# An antibody Fv against a Bacteroidota histidine kinase

A tyrosine on a helix is the landmark of this site on a Bacteroidota histidine kinase, offering a binder both an aromatic ring and a hydroxyl. Beside it, a second helix carries a histidine and runs into a short, mostly polar loop.

Target sequence: MSLRGPIISIEDDEDDQYLIGQVIQQLNLPNSLRFFSNGQTALHYLRTTAEQPFLILCDINMPIMNGLELRREINESEYLRTKSIPFVYLTTAANSQLIKEAYDSMVQGFYKKAIDYSGLNQQLKLIVEYWQSCLHPNSQL

Starting Fv: VH: QVQLVQSGAEVKKPGASVKVSCKAFGYTFTEYLMHWVRQAPGQGLEWVGWINPNIGATNYAQKFQGRVTMTRDTSISTAYMELSRLRSDDTAVYYCARISDSYYGLGIWGQGTMVTVSS VL: DIQMTQSPSSVSASVGDRVTIACRASESISIFLNWYQQRPGKAPQLLIYAANNLESGVPSRFSGSGSGTDFTLTINSLQPEDFATYYCQQDYKYPLTFGGGTKLEIK

This is the structural model for those sequences.
Amino acid sequence: MSLRGPIISIEDDEDDQYLIGQVIQQLNLPNSLRFFSNGQTALHYLRTTAEQPFLILCDINMPIMNGLELRREINESEYLRTKSIPFVYLTTAANSQLIKEAYDSMVQGFYKKAIDYSGLNQQLKLIVEYWQSCLHPNSQL
Amino acid sequence: QVQLVQSGAEVKKPGASVKVSCKAFGYTFTEYLMHWVRQAPGQGLEWVGWINPNIGATNYAQKFQGRVTMTRDTSISTAYMELSRLRSDDTAVYYCARISDSYYGLGIWGQGTMVTVSS
Amino acid sequence: DIQMTQSPSSVSASVGDRVTIACRASESISIFLNWYQQRPGKAPQLLIYAANNLESGVPSRFSGSGSGTDFTLTINSLQPEDFATYYCQQDYKYPLTFGGGTKLEIK
Repeated sequence: MSLRGPIISIEDDEDDQYLIGQVIQQLNLPNSLRFFSNGQTALHYLRTTAEQPFLILCDINMPIMNGLELRREINESEYLRTKSIPFVYLTTAANSQLIKEAYDSMVQGFYKKAIDYSGLNQQLKLIVEYWQSCLHPNSQL
Repeated sequence: QVQLVQSGAEVKKPGASVKVSCKAFGYTFTEYLMHWVRQAPGQGLEWVGWINPNIGATNYAQKFQGRVTMTRDTSISTAYMELSRLRSDDTAVYYCARISDSYYGLGIWGQGTMVTVSS
Repeated sequence: DIQMTQSPSSVSASVGDRVTIACRASESISIFLNWYQQRPGKAPQLLIYAANNLESGVPSRFSGSGSGTDFTLTINSLQPEDFATYYCQQDYKYPLTFGGGTKLEIK
């Protein structure tokens, strides 16, 4: 994890990708934003990059590899676990069973995605500011 | 221009060690994994492993586990591969290679370093 | 480990011919298959990544296809500079593995 590393957004809906991009741009962050439309291409990037991402925002319902499958693959990789990248679900799919399964997989948060710009802006601001203020393995003490 | 420049050819006896260097030019050294691939004379390509030059993490093919050590010096943008307890079937050209900007495939290759192991 | 099998091991062809090289993975690798060209005495060069994407600067006569376990490299009008050895390689999971190579020779 790096405070200046990219924000990874894994979202198959192009309209939601655009909206997330607009919100992140309005937050005026130094972080680059990388989009993936499914878990499989995101996992390939994570395995092959030397970058230290700041944050993963992941939908659950996606083609090819869904967000729960992606989280399991990350958990099974010692290398990816040692990168200590915060993983947060941002999804329209929310019920008690999914929330329990997500936290059983030790994710760092589960958010029901807001349906409008204002709500999404508030959610993303909260998530980003929380992790900006956290200590992480490369923090200087 | 992106370029990888490797150290010169080496001749070694069985049981010795060799350390090959790979200097990176034209890109931010710590942003990409550095792979090592070897090719025995007249043979195909064999992946040895990679190093993450940002954090120093490594991943080695099982065949080389315990004999290979990959390191880097970020101050001079240089990766190293050391292979110990050399034997005649370690005779090969050793390449460093960087992942492509797409993060698919090895897009940038060094010129190769011939390592000859003979008694 | 994922085994990569190339066929044929060699092929003789003439300038202008169409050549097809096959690569088979021992288990599904989705689209995570790359193709390399190696001229004698030179380092390999990436031609195609993720099954069917041409690397920058690669001529359009090269094309890739396939997914899952079966992949194909096609050269559609062979040129003199295309006489080389071709390798497939999977990057679906570690260790990275290469096919045994296909040597393309002038007839």

Numbering is sequential along each chain, with no antibody scheme applied. Binder residues are marked VH or VL, and unmarked residues belong to the target. Every structure and binding outcome here is computed, and none is measured. Each variant is built on the working design, meaning the best one so far, and compared with it.

## CDR-H2 and CDR-H3, with neighbors in CDR-H1 and CDR-L1

The variant with VH E31L and VH N52M is predicted to bind far more weakly than the starting Fv. Originally, VH E31 only grazes T49, A50 and E51, while VH N52 in CDR-H2 rests against A50 and hydrogen-bonds to Y79. The variant cannot be placed reliably on the target, so its contacts are unknown. Losing the bond to Y79 is a possible cause, but the two substitutions cannot be separated.

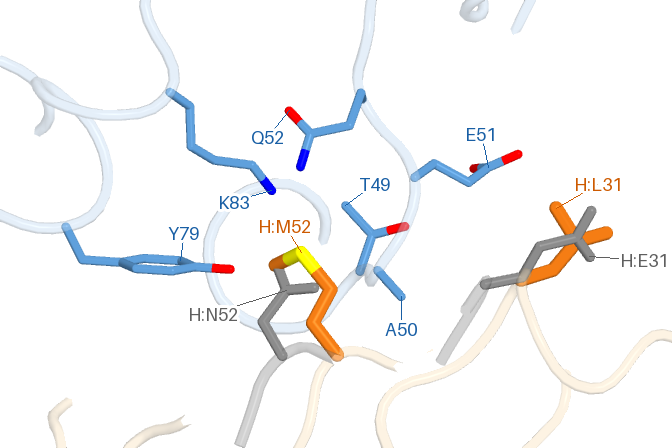
VH N52M and VH E31L near target A50, E51 and Y79, with old side chains in gray, new ones in orange and target residues in blue. Each close-up shows one of several predicted models, with close polar atoms joined by dashes; the description keeps to bonds found in a majority of the models.

With VH N52V alone in place, the Fv is expected to bind far worse. No trustworthy pose emerges. Valine has no polar group to replace the amide that bonds to Y79, which suggests that a nonpolar side chain is a poor match here, even at a similar size.

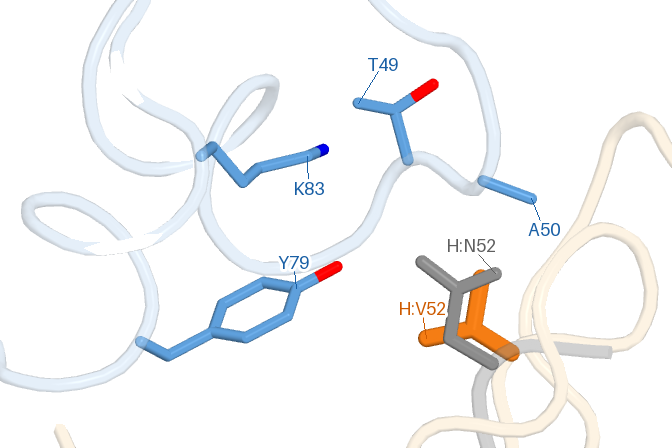
VH N52V beside target T49, A50, Y79 and K83.

With VH Y104L and VL S30T, predicted affinity falls sharply. In the working design, VH Y104 in CDR-H3 lies against H44, and VL S30 in CDR-L1 hydrogen-bonds to Q40 on the same helix. Leucine gives up the aromatic ring, while threonine keeps a hydroxyl but adds a methyl group. Without a dependable model of the complex, the loss cannot be traced to either.

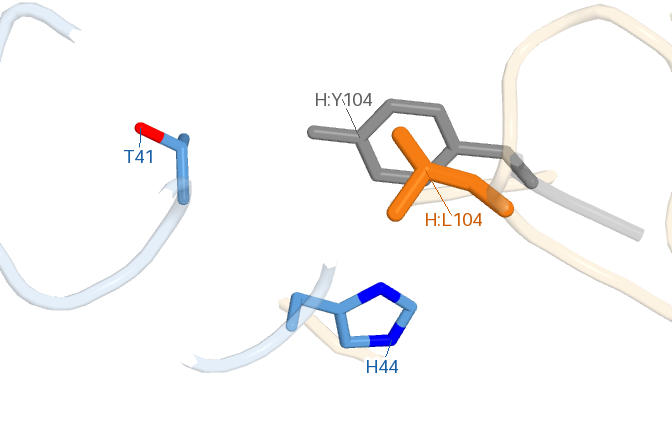
VH Y104L beside target T41 and H44.

Set against the working design, the VH N52T variant is modelled as a far weaker binder. Its position on the target is uncertain. Threonine can form hydrogen bonds, so polarity alone appears insufficient at VH 52. Its shorter, β-branched side chain may fail to reach Y79 as asparagine does.

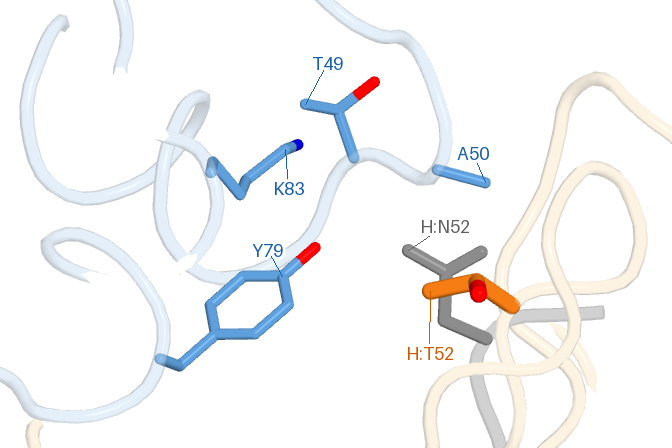
VH N52T with target T49, A50, Y79 and K83 nearby.

Carrying VH Y103T and VH Y104H, the Fv is predicted to bind much worse. VH Y103 normally nestles against Y45, T48 and T49, hydrogen-bonds to T49 and E51, and bonds through its backbone to H44, which VH Y104 also touches. Threonine probably cannot span that surface, although the variant has no reliable pose and the histidine may share responsibility.

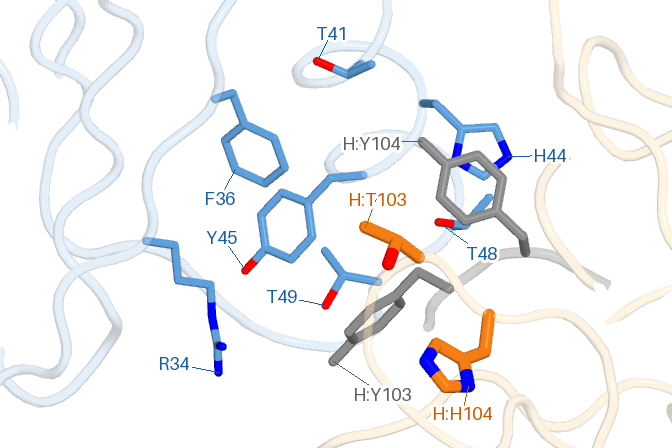
VH Y103T and VH Y104H facing target H44, Y45, T48 and T49.

With VH Y103G and VL F32Y, computed affinity drops steeply. Glycine removes the whole VH Y103 side chain and may loosen CDR-H3, while the VL substitution adds a hydroxyl to a ring that lies against Q40 and H44. No convincing complex results. The missing tyrosine is the likelier cause, though it is not tested alone. The starting Fv remains the working design.

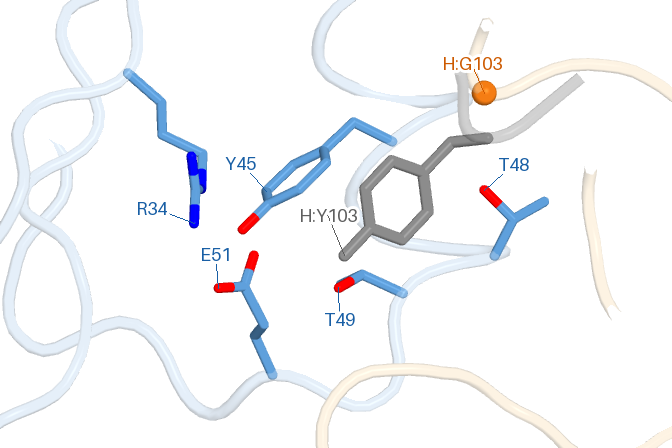
VH Y103G facing target Y45, T48, T49 and E51.

## Around R47 and Y79

Compared with the working design, the variant with VH L33Q and VL Y94W is predicted to bind more tightly. VH L33 in CDR-H1 contacts T48, T49 and A50; glutamine keeps the T48 contact and adds a hydrogen bond to the R47 backbone. In CDR-L3, VL Y94 gives up its own bond to that backbone, and the tryptophan lies against R47 and Y79.

The substitutions may be complementary, with glutamine taking over the polar role and the larger ring covering more surface, but neither can be credited alone. Both enter the working design.

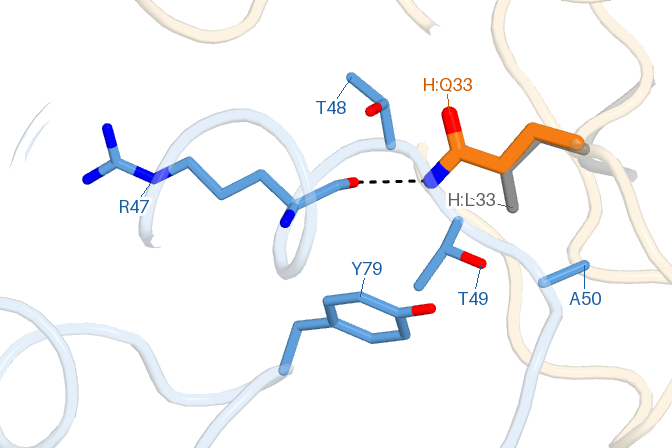
VH L33Q beside target R47, T48, T49 and A50.

With VH N52D in place, the Fv is expected to bind better. Aspartate retains the A50 contact and the hydrogen bond to Y79, and now also packs against that tyrosine. Unlike methionine, valine or threonine, it nearly matches the shape of asparagine, and its carboxylate may accept a stronger bond from the Y79 hydroxyl. Nearby K83 could favor the negative charge, though no salt bridge is seen. The substitution is carried forward.

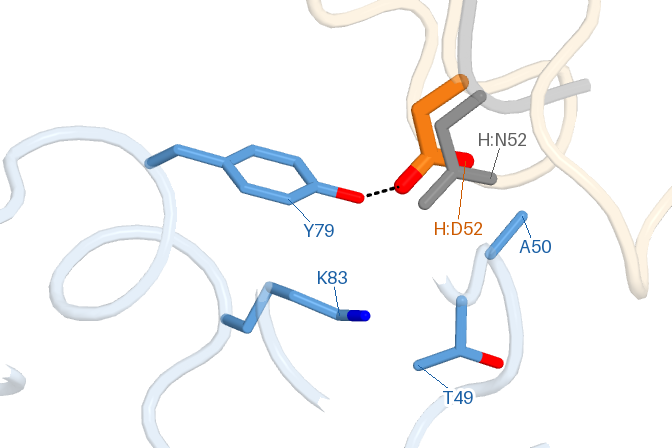
VH N52D among target T49, A50, Y79 and K83.

With VH A57M, predicted affinity stays about where it was. Alanine at this CDR-H2 position touches only Y79, whereas methionine also reaches E78 and T82. The extra contact brings no evident gain, perhaps because it is offset by the cost of ordering a flexible side chain. The working design keeps alanine.

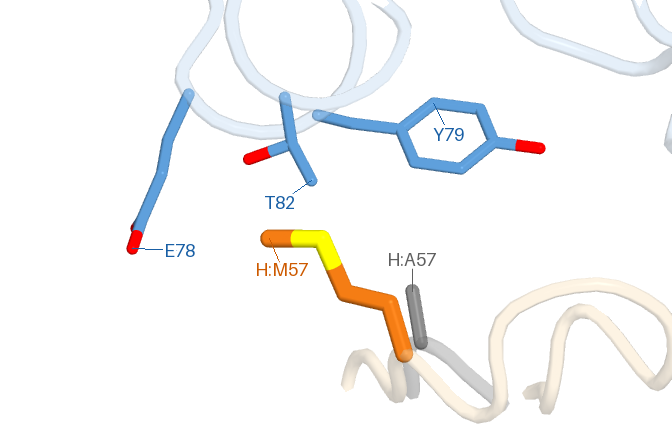
VH A57M alongside target E78, Y79 and T82.

## From H44 to the T49–Q52 loop

The variant with VH I55F and VH Y103L is modelled as binding more weakly than the working design. VH I55, which starts out against Q52, by now rests on Y79; phenylalanine contacts Q52 instead. VH L103 preserves the backbone bond to H44 and the packing against Y45, T48 and T49, but loses the hydrogen bonds to T49 and E51. A backbone bond between VH E31 and A50 also disappears. Poorer polar anchoring of the loop is a reasonable explanation, though either substitution could contribute, and neither is kept.

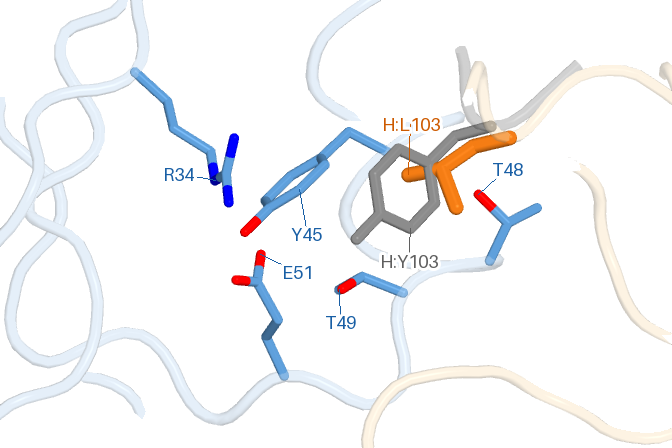
VH Y103L next to target Y45, T48, T49 and E51.

With VH N54Y and VH Y104S in place, the Fv is expected to bind about as well as before. VH 54 trades a hydrogen bond to the A50 backbone for packing against Q52, and VH S104 only brushes H44, where the tyrosine lay against it. Elsewhere, VL D91 gains a hydrogen bond to H44 and VH Y103 loses its bond to T49. Gains and losses may cancel, and in this combination the VH 104 ring seems dispensable. The working design is unchanged.

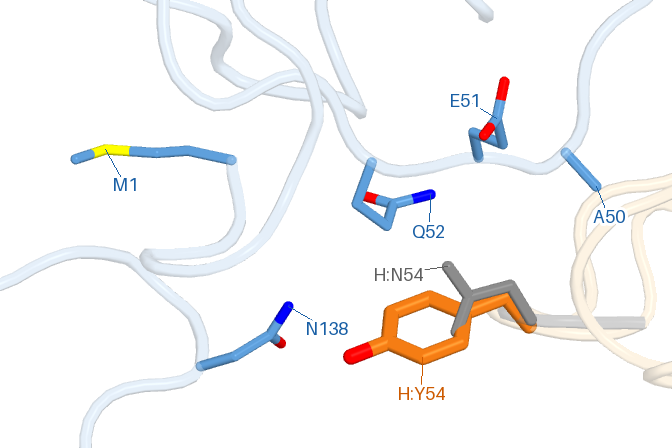
VH N54Y near target A50, E51 and Q52.

With VH Q33A, computed affinity falls a long way. Alanine cannot make the glutamine's bond to the R47 backbone and has only glancing contact with T48 and A50. VH Y103 also loses its packing against T48 and its bond to T49, while VL D91 gains a bond to H44. Those last two changes also occur in the previous variant at no net cost, so the damage probably centers on R47 and T48. Glutamine stays.

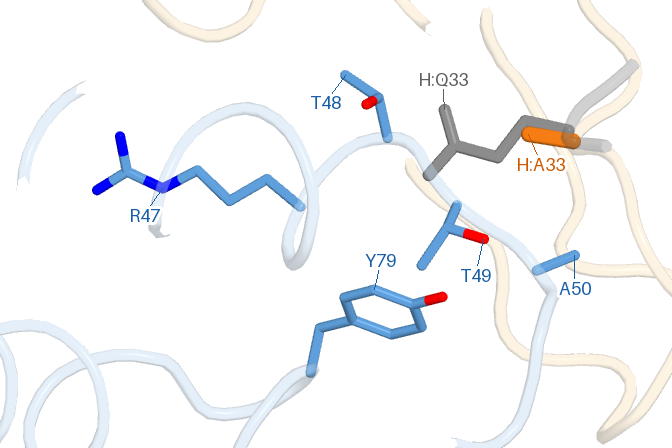
VH Q33A opposite target R47, T48, T49 and A50.

The VH E31D variant and the working design are predicted to bind about equally. Both residues form backbone-to-backbone hydrogen bonds with A50 and E51, and both sit against E51, placing like charges close together. Shortening the side chain alters neither feature, which probably explains the result. Glutamate is retained.

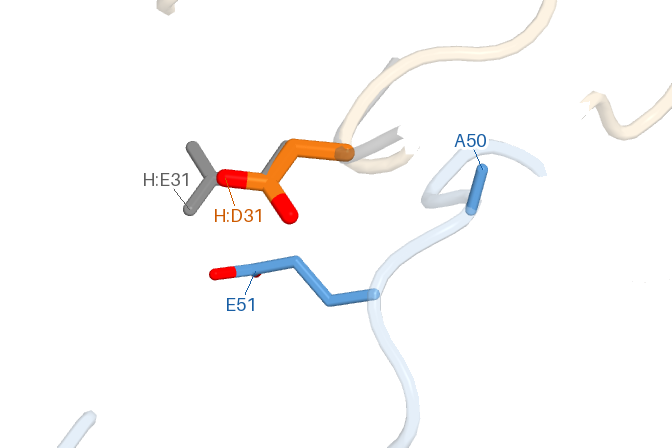
VH E31D beside target A50 and E51.

Carrying VL W94T, the Fv is expected to bind much the same. In the working design the tryptophan now rests against R47 and T48, while threonine makes no lasting contact with the target. The contacts do not explain why this costs so little. Taken with VH Q33A, the result suggests that glutamine supplies most of the earlier paired gain. Tryptophan remains.

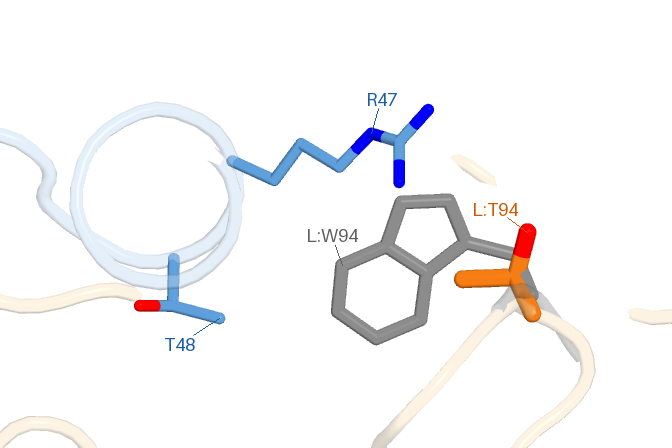
VL W94T beside target R47 and T48.

## The whole interface

The best design overall carries VH L33Q, VH N52D and VL Y94W. It is predicted to bind far better than the starting Fv, and its interface is modelled with confidence.

Final Fv: VH: QVQLVQSGAEVKKPGASVKVSCKAFGYTFTEYQMHWVRQAPGQGLEWVGWIDPNIGATNYAQKFQGRVTMTRDTSISTAYMELSRLRSDDTAVYYCARISDSYYGLGIWGQGTMVTVSS VL: DIQMTQSPSSVSASVGDRVTIACRASESISIFLNWYQQRPGKAPQLLIYAANNLESGVPSRFSGSGSGTDFTLTINSLQPEDFATYYCQQDYKWPLTFGGGTKLEIK

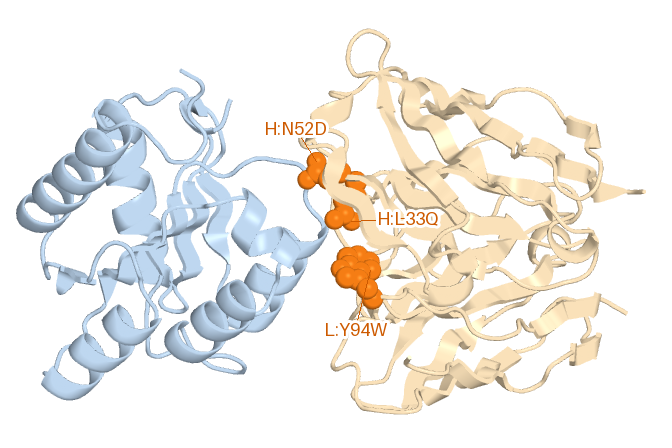
The final complex, with the target in pale blue, the Fv in pale orange and the side chains from VH L33Q, VH N52D and VL Y94W as orange spheres.

The predictions favor well-placed polar groups over added bulk. The clearest preferences are glutamine at VH 33, reaching the R47 backbone while touching T48, and aspartate at VH 52, bonding to Y79. They also appear to favor tyrosine at VH 103, which combines packing around Y45 with hydrogen bonds to the loop, although every replacement there comes with a second substitution. VL S30, VL F32 and VL D91 cover Q40 and H44, but their individual importance is unresolved.

There is more latitude at VH 57 and VL 94, and either acidic residue serves at VH 31. VH N54Y and VH Y104S are tolerated together, whereas VH Y104L with VL S30T is not. Above all, the predictions argue against nonpolar or β-branched residues at VH 52, trimming VH 33 to alanine, and giving up the ring and hydroxyl of VH Y103.